Researcher: The target is a SiaC family regulatory phosphoprotein domain-containing protein from Salinivirgaceae, possibly just one domain of it. The site is a helical surface, and the binder is a nanobody, numbered sequentially along its chain.

Target sequence: MKPLTIKATRQSPEIYLDAEDGIMKFTGKSRPEDALLFYEPVITWIKQYANNPQPQTKVVFNLEYFNSSTTKVFKSFFECLCQIKEQAKALIIEWHYHEDDEDMQDVGEELASLYGLPFTFIAYNS

Starting nanobody: QVQLVETGGGLVQPGGSLRLSCTASGFTRRIRLMTWYRQAPGKQRELVAVIVPRLDMTNYTDSVRGRFTISRDNTKNMVYLQMNSLKPEDTAVYYCNVNYINSWGQGTQVTVSS

The two are predicted to dock like this:
Amino acid sequence: MKPLTIKATRQSPEIYLDAEDGIMKFTGKSRPEDALLFYEPVITWIKQYANNPQPQTKVVFNLEYFNSSTTKVFKSFFECLCQIKEQAKALIIEWHYHEDDEDMQDVGEELASLYGLPFTFIAYNS
Amino acid sequence: QVQLVETGGGLVQPGGSLRLSCTASGFTRRIRLMTWYRQAPGKQRELVAVIVPRLDMTNYTDSVRGRFTISRDNTKNMVYLQMNSLKPEDTAVYYCNVNYINSWGQGTQVTVSS
């Protein structure tokens, strides 16, 4: 599979997806005008990857902010991560949040619990 | 002290419906998620449904997906389980929980038999 790279904008995150390394990274802010349209190529890529994942997959969420429409899209993404976990492949999910942002930490915990996914929570202070 | 009270159980024929209610009181922290569990005789307690109100998201165990619906009262610390197309295999004591605390109510008995 070809890597997918999307540059960050003021309204959307930087996204880096690499099937050979088993890496998915999301960085910045997510409030795109049309979340379904923006994330469609991302979800399509991840669904294809989840059909034949690497022995280890690492997913890094480093989102300073995301809106409710992005949360709806995350449903499809986390279902794909559950598919990878069901194949007995290693799955490492990092949830980065600013140490002062209790709400971002809480959302990560709620998503992990909802899907039964193993999150590692990483606070930062810059 | 948190108190969990389940109501709405009863005897129903296969294919019937019941609506369970749960009231959580004495909770001093924000309720971040609410759950329903069930325990059949001789079996371990199993998760049935979960709701995360902040995200407006739910999830279900496979055996009840499409038949059961978890919901909450937006104005109260109440959670519901609408159970449709009930089967004998759904016979159990049903328990609610909030924030996965290690405290349980008495539960409500659901019996599905012809």

What does the site offer?

Modeller: The target presents an acidic stretch of Asp103, Asp106, Glu109 and Glu110, beside hydrophobic Val107, Leu111, Leu114 and Tyr115, with Thr71 and Ser113 nearby. The nanobody starts with Arg30, Arg32 and Arg54 facing the acids, and Val50, Val52, Leu55 and Met57 against the leucines. All structures and binding effects here are computed, not measured.

Researcher: Each trial is compared with the best design so far. What does L55V do in the nanobody's CDR2?

Modeller: Predicted affinity is far lower. Leu55 rests against the target's Thr71 and Leu111, whereas the valine variant has no reliable pose. Valine is also hydrophobic, but shorter, so it may fail to reach that surface.

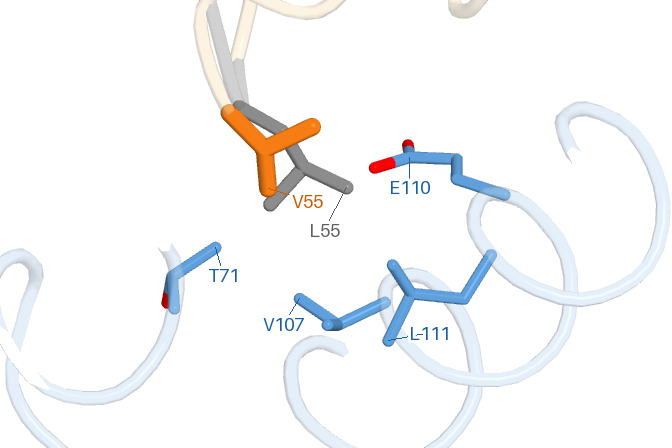
L55V laid onto the earlier pose, with the old side chain gray, the new one orange, and target Thr71, Val107, Glu110 and Leu111 blue. Throughout, dashed lines are the polar contacts of just the one model drawn; only those that persist from model to model count as bonds in the text.

Researcher: And Y100N, in CDR3?

Modeller: It is a better predicted binder, and the replacement is kept. Tyrosine leans on the target's Ser113, while asparagine hydrogen-bonds to it. The nanobody's Leu33 also reaches Ser113, and its Met57 leaves Tyr115. A smaller polar side chain plausibly suits that serine better than a bulky ring.

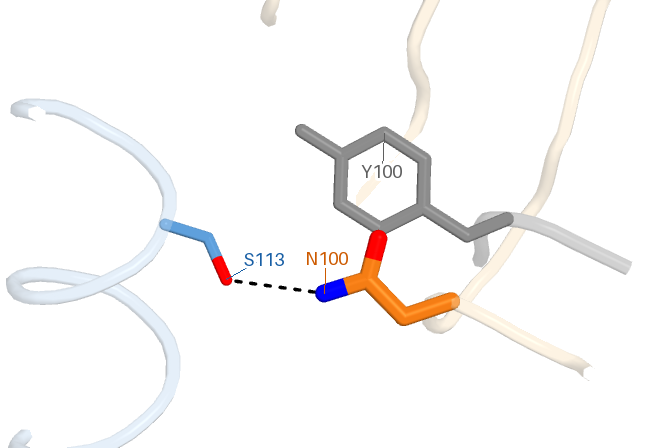
Y100N beside target Ser113.

Researcher: What about M57W, in CDR2?

Modeller: This is a much poorer predicted binder. Met57 lies against the target's Lys75 and Leu114, and with tryptophan the complex cannot be placed with confidence. Methionine can bend to fit, whereas a large rigid ring probably finds too little room.

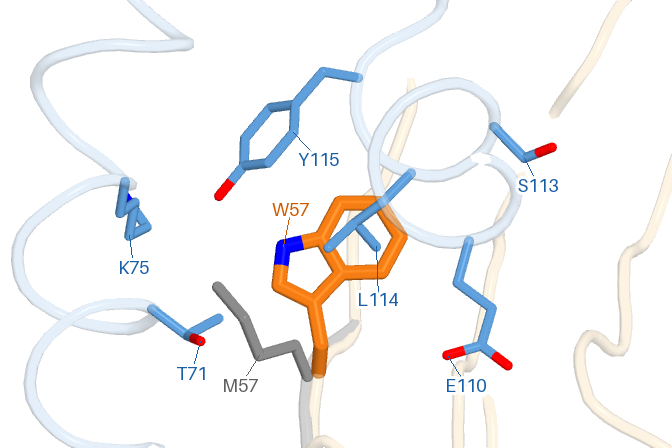
M57W laid onto the earlier pose, near target Lys75, Leu114 and Tyr115.

Researcher: How does V50I fare in the same loop?

Modeller: Predicted affinity is higher, so it joins Y100N in the best design so far. Valine touches only the target's Leu114, and isoleucine keeps that contact while extending to Ser113. The extra carbon seems to fill available space without giving up valine's branching near the backbone.

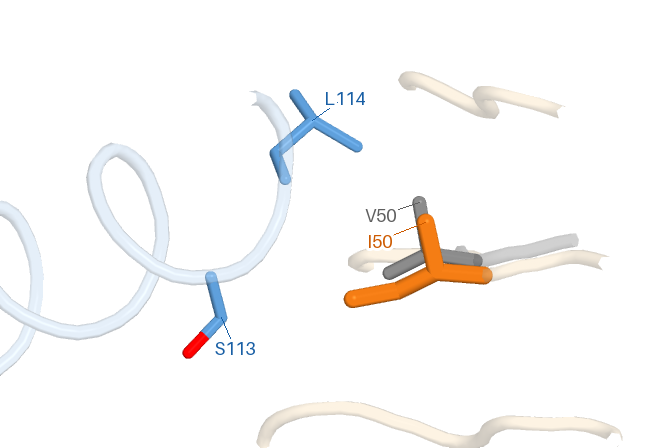
V50I with target Ser113 and Leu114.

Researcher: What happens with R30S, in CDR1?

Modeller: Predicted affinity is about the same, and Arg30 stays. Although it forms salt bridges in the starting design, it has no persistent target contact in the best design so far, and neither does serine. Its charge appears dispensable here.

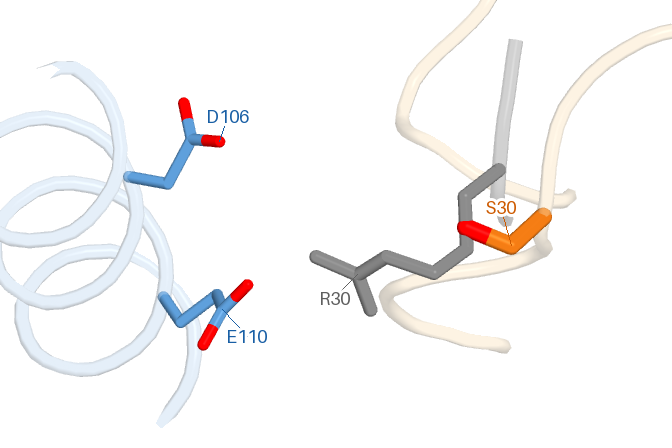
R30S near target Asp106 and Glu110.

Researcher: And N100S, back in CDR3?

Modeller: It is neither a better nor a poorer predicted binder, so asparagine remains. Serine loses the hydrogen bond to the target's Ser113 and makes no lasting contact in its place. That suggests the earlier gain owes more to removing tyrosine than to forming the bond.

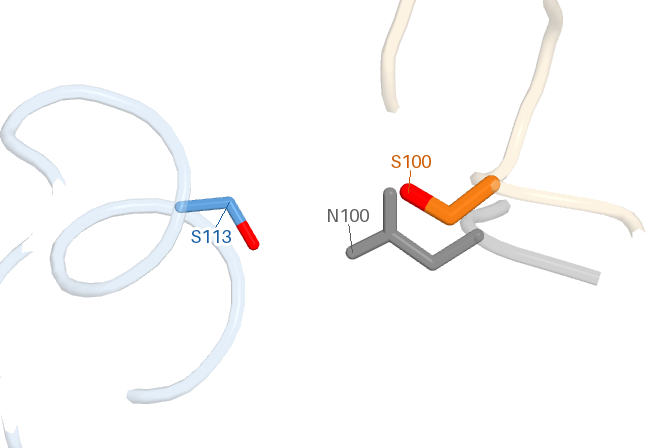
N100S beside target Ser113.

Researcher: What does M57G do to CDR2?

Modeller: It gives a better predicted binder and is carried forward with V50I/Y100N. Methionine contacts the target's Lys75, Leu114 and Tyr115, while glycine only grazes Leu114. However, the nanobody's Leu33 and Leu55 now meet Glu110, and Leu55 also meets Leu114, though Arg54 loses its salt bridge to Asp106. Removing the side chain may let the loop settle more snugly, which also fits the result with tryptophan.

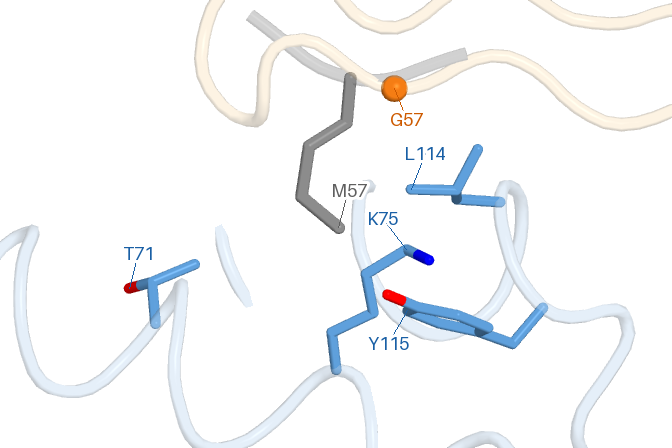
M57G with target Thr71, Lys75, Leu114 and Tyr115.

Researcher: How about L55R in that loop?

Modeller: Predicted affinity is much lower. Leucine sits against the target's Glu110, Leu111 and Leu114. Arginine trades that packing for a salt bridge to Glu110, and the pose shifts. The nanobody's Arg30 picks up Glu102 and Asp106, but Arg32 loses Glu110 and its packing against Asp106, touching Gln105 instead. New charge pairs apparently cannot make up for the hydrophobic fit.

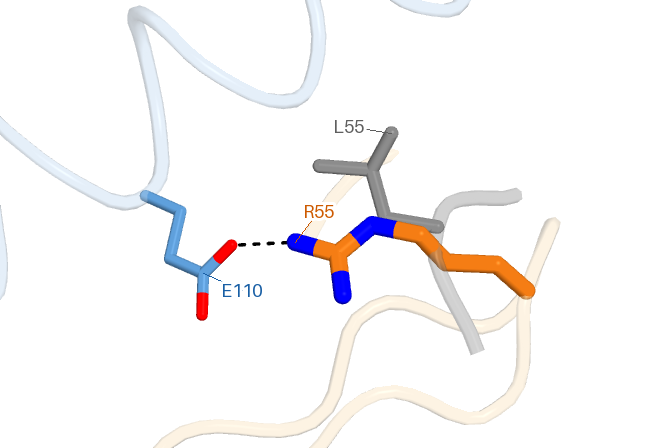
L55R and target Glu110, with the old binder laid onto the new pose.

Researcher: And T28K, in CDR1?

Modeller: Predicted affinity is essentially unchanged, and Thr28 is retained. Neither threonine nor lysine engages the target consistently. A positive charge might seem suited to an acidic site, but this one is probably too distant to matter.

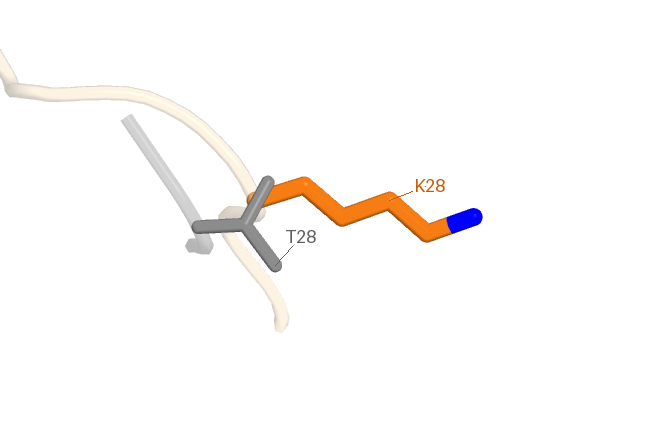
T28K, with no target residue close enough to be drawn.

Researcher: What comes of R54M, in CDR2?

Modeller: The variant is a far poorer predicted binder. Arg54 forms salt bridges with the target's Asp103 and Glu110 while lying against Val107, and methionine preserves only the Val107 contact. The nanobody also loses Arg32's bridge to Glu109, Leu33's contact with Glu110 and Asn100's bond to Ser113. A long greasy chain seems insufficient without the charged tip.

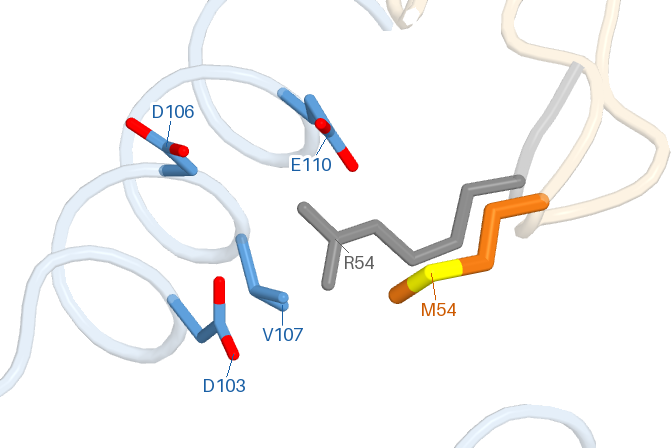
R54M among target Asp103, Asp106, Val107 and Glu110.

Researcher: What about I50H, also in CDR2?

Modeller: Predicted affinity is far lower here. Isoleucine fits against the target's Ser113 and Leu114, but histidine yields no dependable pose. A flat, polar ring is probably a poor match for the leucine in both shape and chemistry.

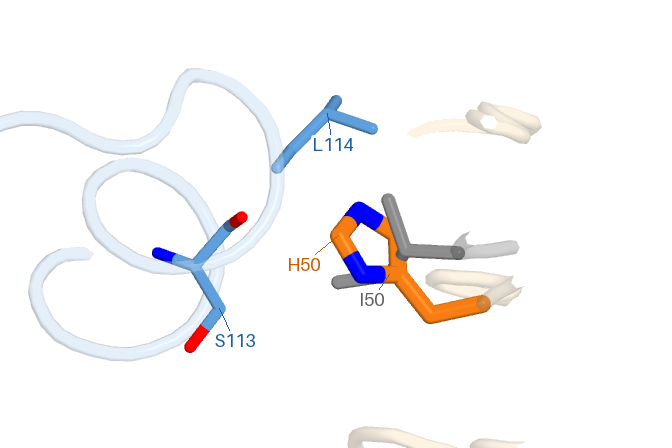
I50H near target Ser113 and Leu114.

Researcher: And N59W, further along CDR2?

Modeller: It is a poorer predicted binder. Asn59 hydrogen-bonds to the backbone of the target's Leu114 and nestles against that residue, which tryptophan hardly reaches. The nanobody's Ile50 loses Ser113, and Leu33 moves from Glu110 to Ser113. A compact amide appears better placed than a large ring to meet that backbone.

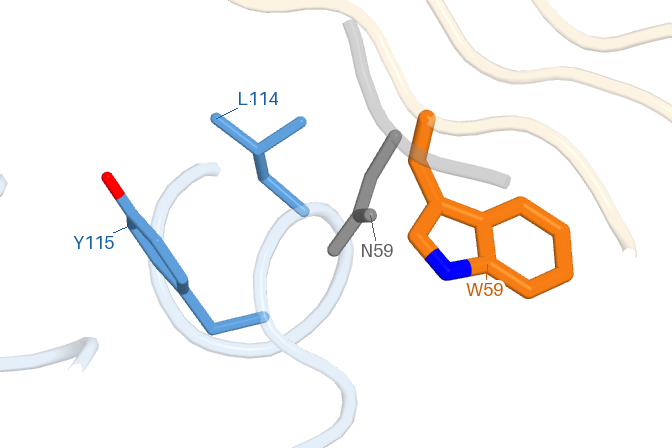
N59W with target Leu114 and Tyr115.

Researcher: How does I50L compare?

Modeller: Predicted affinity is lower. Leucine keeps the target's Leu114 but loses Ser113. The nanobody's Arg30 and Arg54 gain contacts with Glu110, while Leu33 loses its own and Asn100 no longer bonds to Ser113. Leucine and isoleucine have the same atoms, so the position of the branch likely matters.

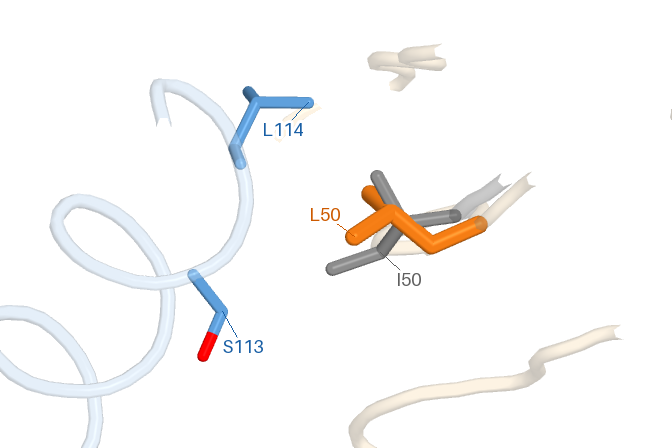
I50L beside target Ser113 and Leu114.

Researcher: What does R54K do?

Modeller: It makes a much poorer predicted binder. Lysine merely brushes the target's Glu110, without arginine's salt bridges or its contact with Val107, although the nanobody's Leu55 gains Thr71. Positive charge alone is therefore not enough in this model. Arginine's longer reach and broad guanidinium group may be what let it span Asp103 and Glu110.

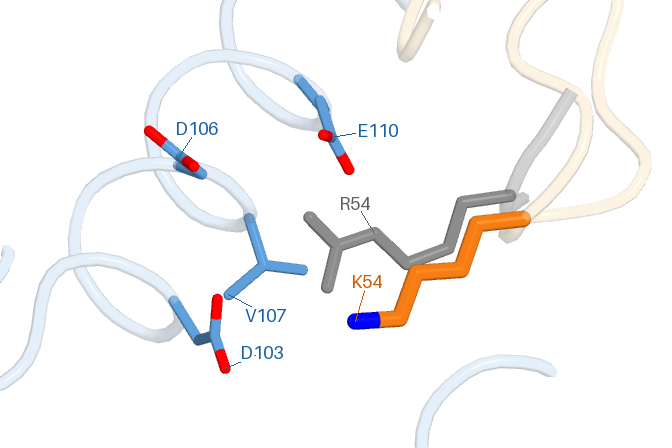
R54K among target Asp103, Asp106, Val107 and Glu110.

Researcher: And I50F?

Modeller: Predicted affinity is much lower. Phenylalanine touches the target's Ser113 and Leu114 just as isoleucine does, so its own contacts do not explain the drop. Elsewhere, the nanobody's Arg32 loses its bridge to Glu110, Leu33 leaves Glu110 and Asn100 leaves Ser113, while Arg30 and Arg54 gain contacts with Glu110. The ring may be bulky enough to unsettle the surrounding interface.

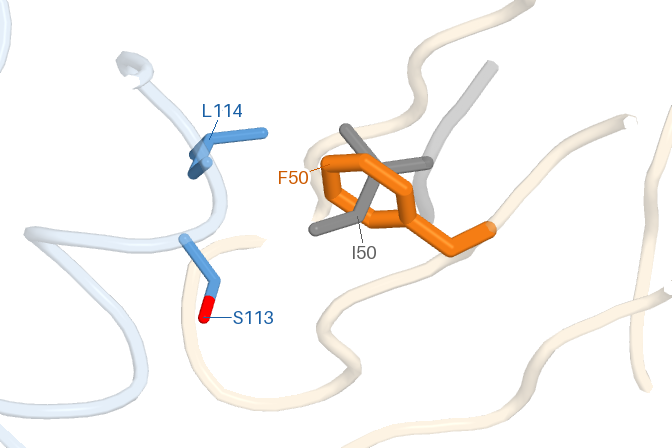
I50F against target Ser113 and Leu114.

Researcher: What is the effect of R54Y?

Modeller: That is a far poorer predicted binder. Tyrosine hydrogen-bonds to the target's Glu110, but arginine's salt bridges and its Val107 contact are gone. The nanobody's Arg32 also loses its bridge to Glu109 and its packing against Asp106, and Val52 loses Glu110. Like methionine and lysine, tyrosine seems unable to combine arginine's charge and reach.

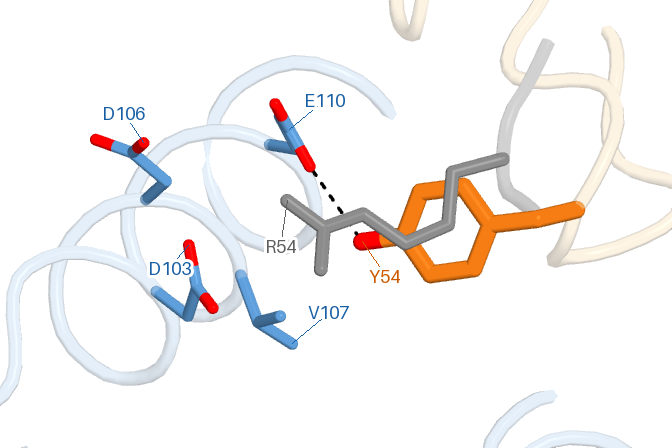
R54Y among target Asp103, Asp106, Val107 and Glu110.

Researcher: How does L55E fare?

Modeller: Predicted affinity is far lower, and no credible pose emerges. Where leucine covers the target's Glu110, Leu111 and Leu114, glutamate would put a negative charge beside an acid and a hydrophobic patch. Taken with valine and arginine, this suggests the position needs both leucine's length and its nonpolar character.

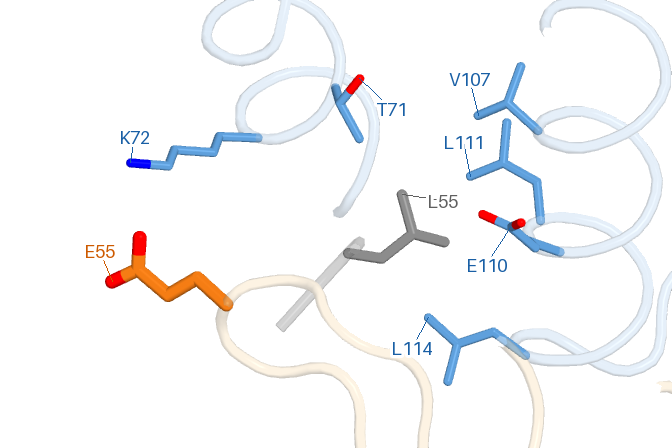
L55E laid onto the earlier pose, near target Thr71, Glu110, Leu111 and Leu114.

Researcher: What about L33Y, in CDR1?

Modeller: The result is a poorer predicted binder. Leucine rests on the target's Glu110, whereas tyrosine rests on Ser113. The nanobody's Asn100 loses its bond to that serine, though Arg30 gains a salt bridge to Asp106. The ring may crowd the space around Ser113, as tyrosine perhaps does at position 100.

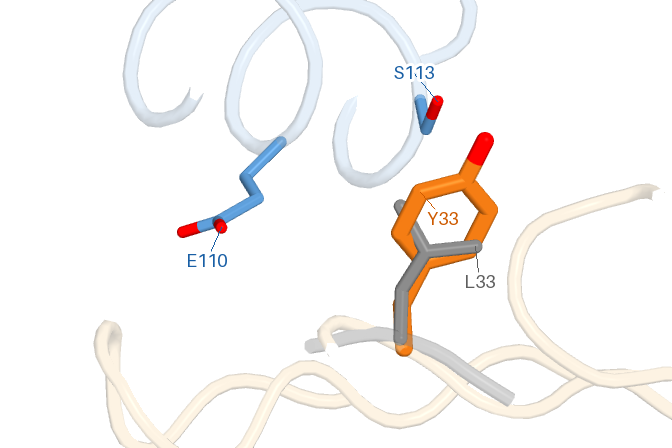
L33Y with target Glu110 and Ser113.

Researcher: And V52I, in CDR2?

Modeller: Predicted affinity is lower. Both side chains contact the target's Glu110 and Leu114, and the only contact lost is between the nanobody's Leu33 and Glu110, so the explanation is uncertain. Valine may already fill this space, leaving no room for the extra carbon that helps at position 50.

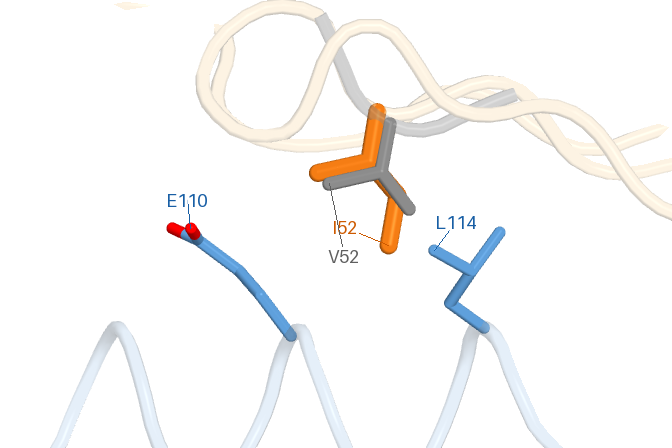
V52I against target Glu110 and Leu114.

Researcher: Which design comes out best overall?

Modeller: The one carrying V50I/M57G/Y100N. It is a far better predicted binder than the starting nanobody, and its interface is modelled with confidence.

Final sequence: QVQLVETGGGLVQPGGSLRLSCTASGFTRRIRLMTWYRQAPGKQRELVAIIVPRLDGTNYTDSVRGRFTISRDNTKNMVYLQMNSLKPEDTAVYYCNVNNINSWGQGTQVTVSS

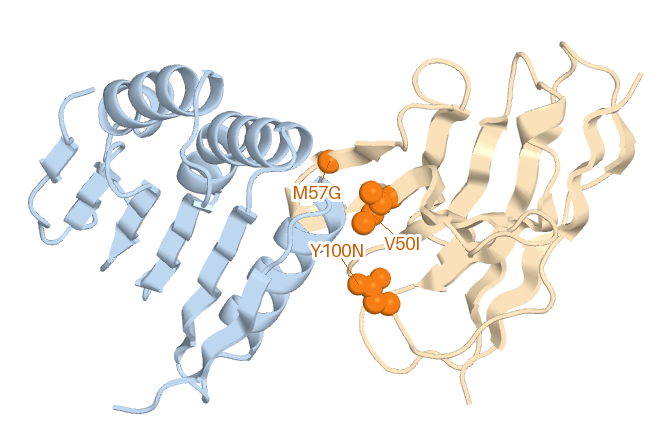
The whole final complex, with the target pale blue, the binder pale orange and the side chains that differ from the start as orange spheres.

Researcher: So what does this target want from a binder?

Modeller: The predictions favor arginines against the acidic stretch and closely fitted aliphatic side chains around the target's Leu114. On the nanobody, Arg54 bridges to Asp103 and Glu110, and lysine, methionine and tyrosine cannot stand in for it. Arg32 bridges to Asp106, Glu109 and Glu110, though no trial replaces it. Ile50, Val52 and Leu55 supply the hydrophobic fit, each preferred over a close chemical relative, with Leu33 packing against Glu110.

Around that core, the predictions favor glycine at 57, asparagine at 59 to meet the target's backbone, and a small polar residue at 100, while positive charge at 28 or 30 makes little difference. They argue against large rings at 33, 50, 57, 59 and 100, extra bulk at 52, and either a charge or a shorter side chain at 55.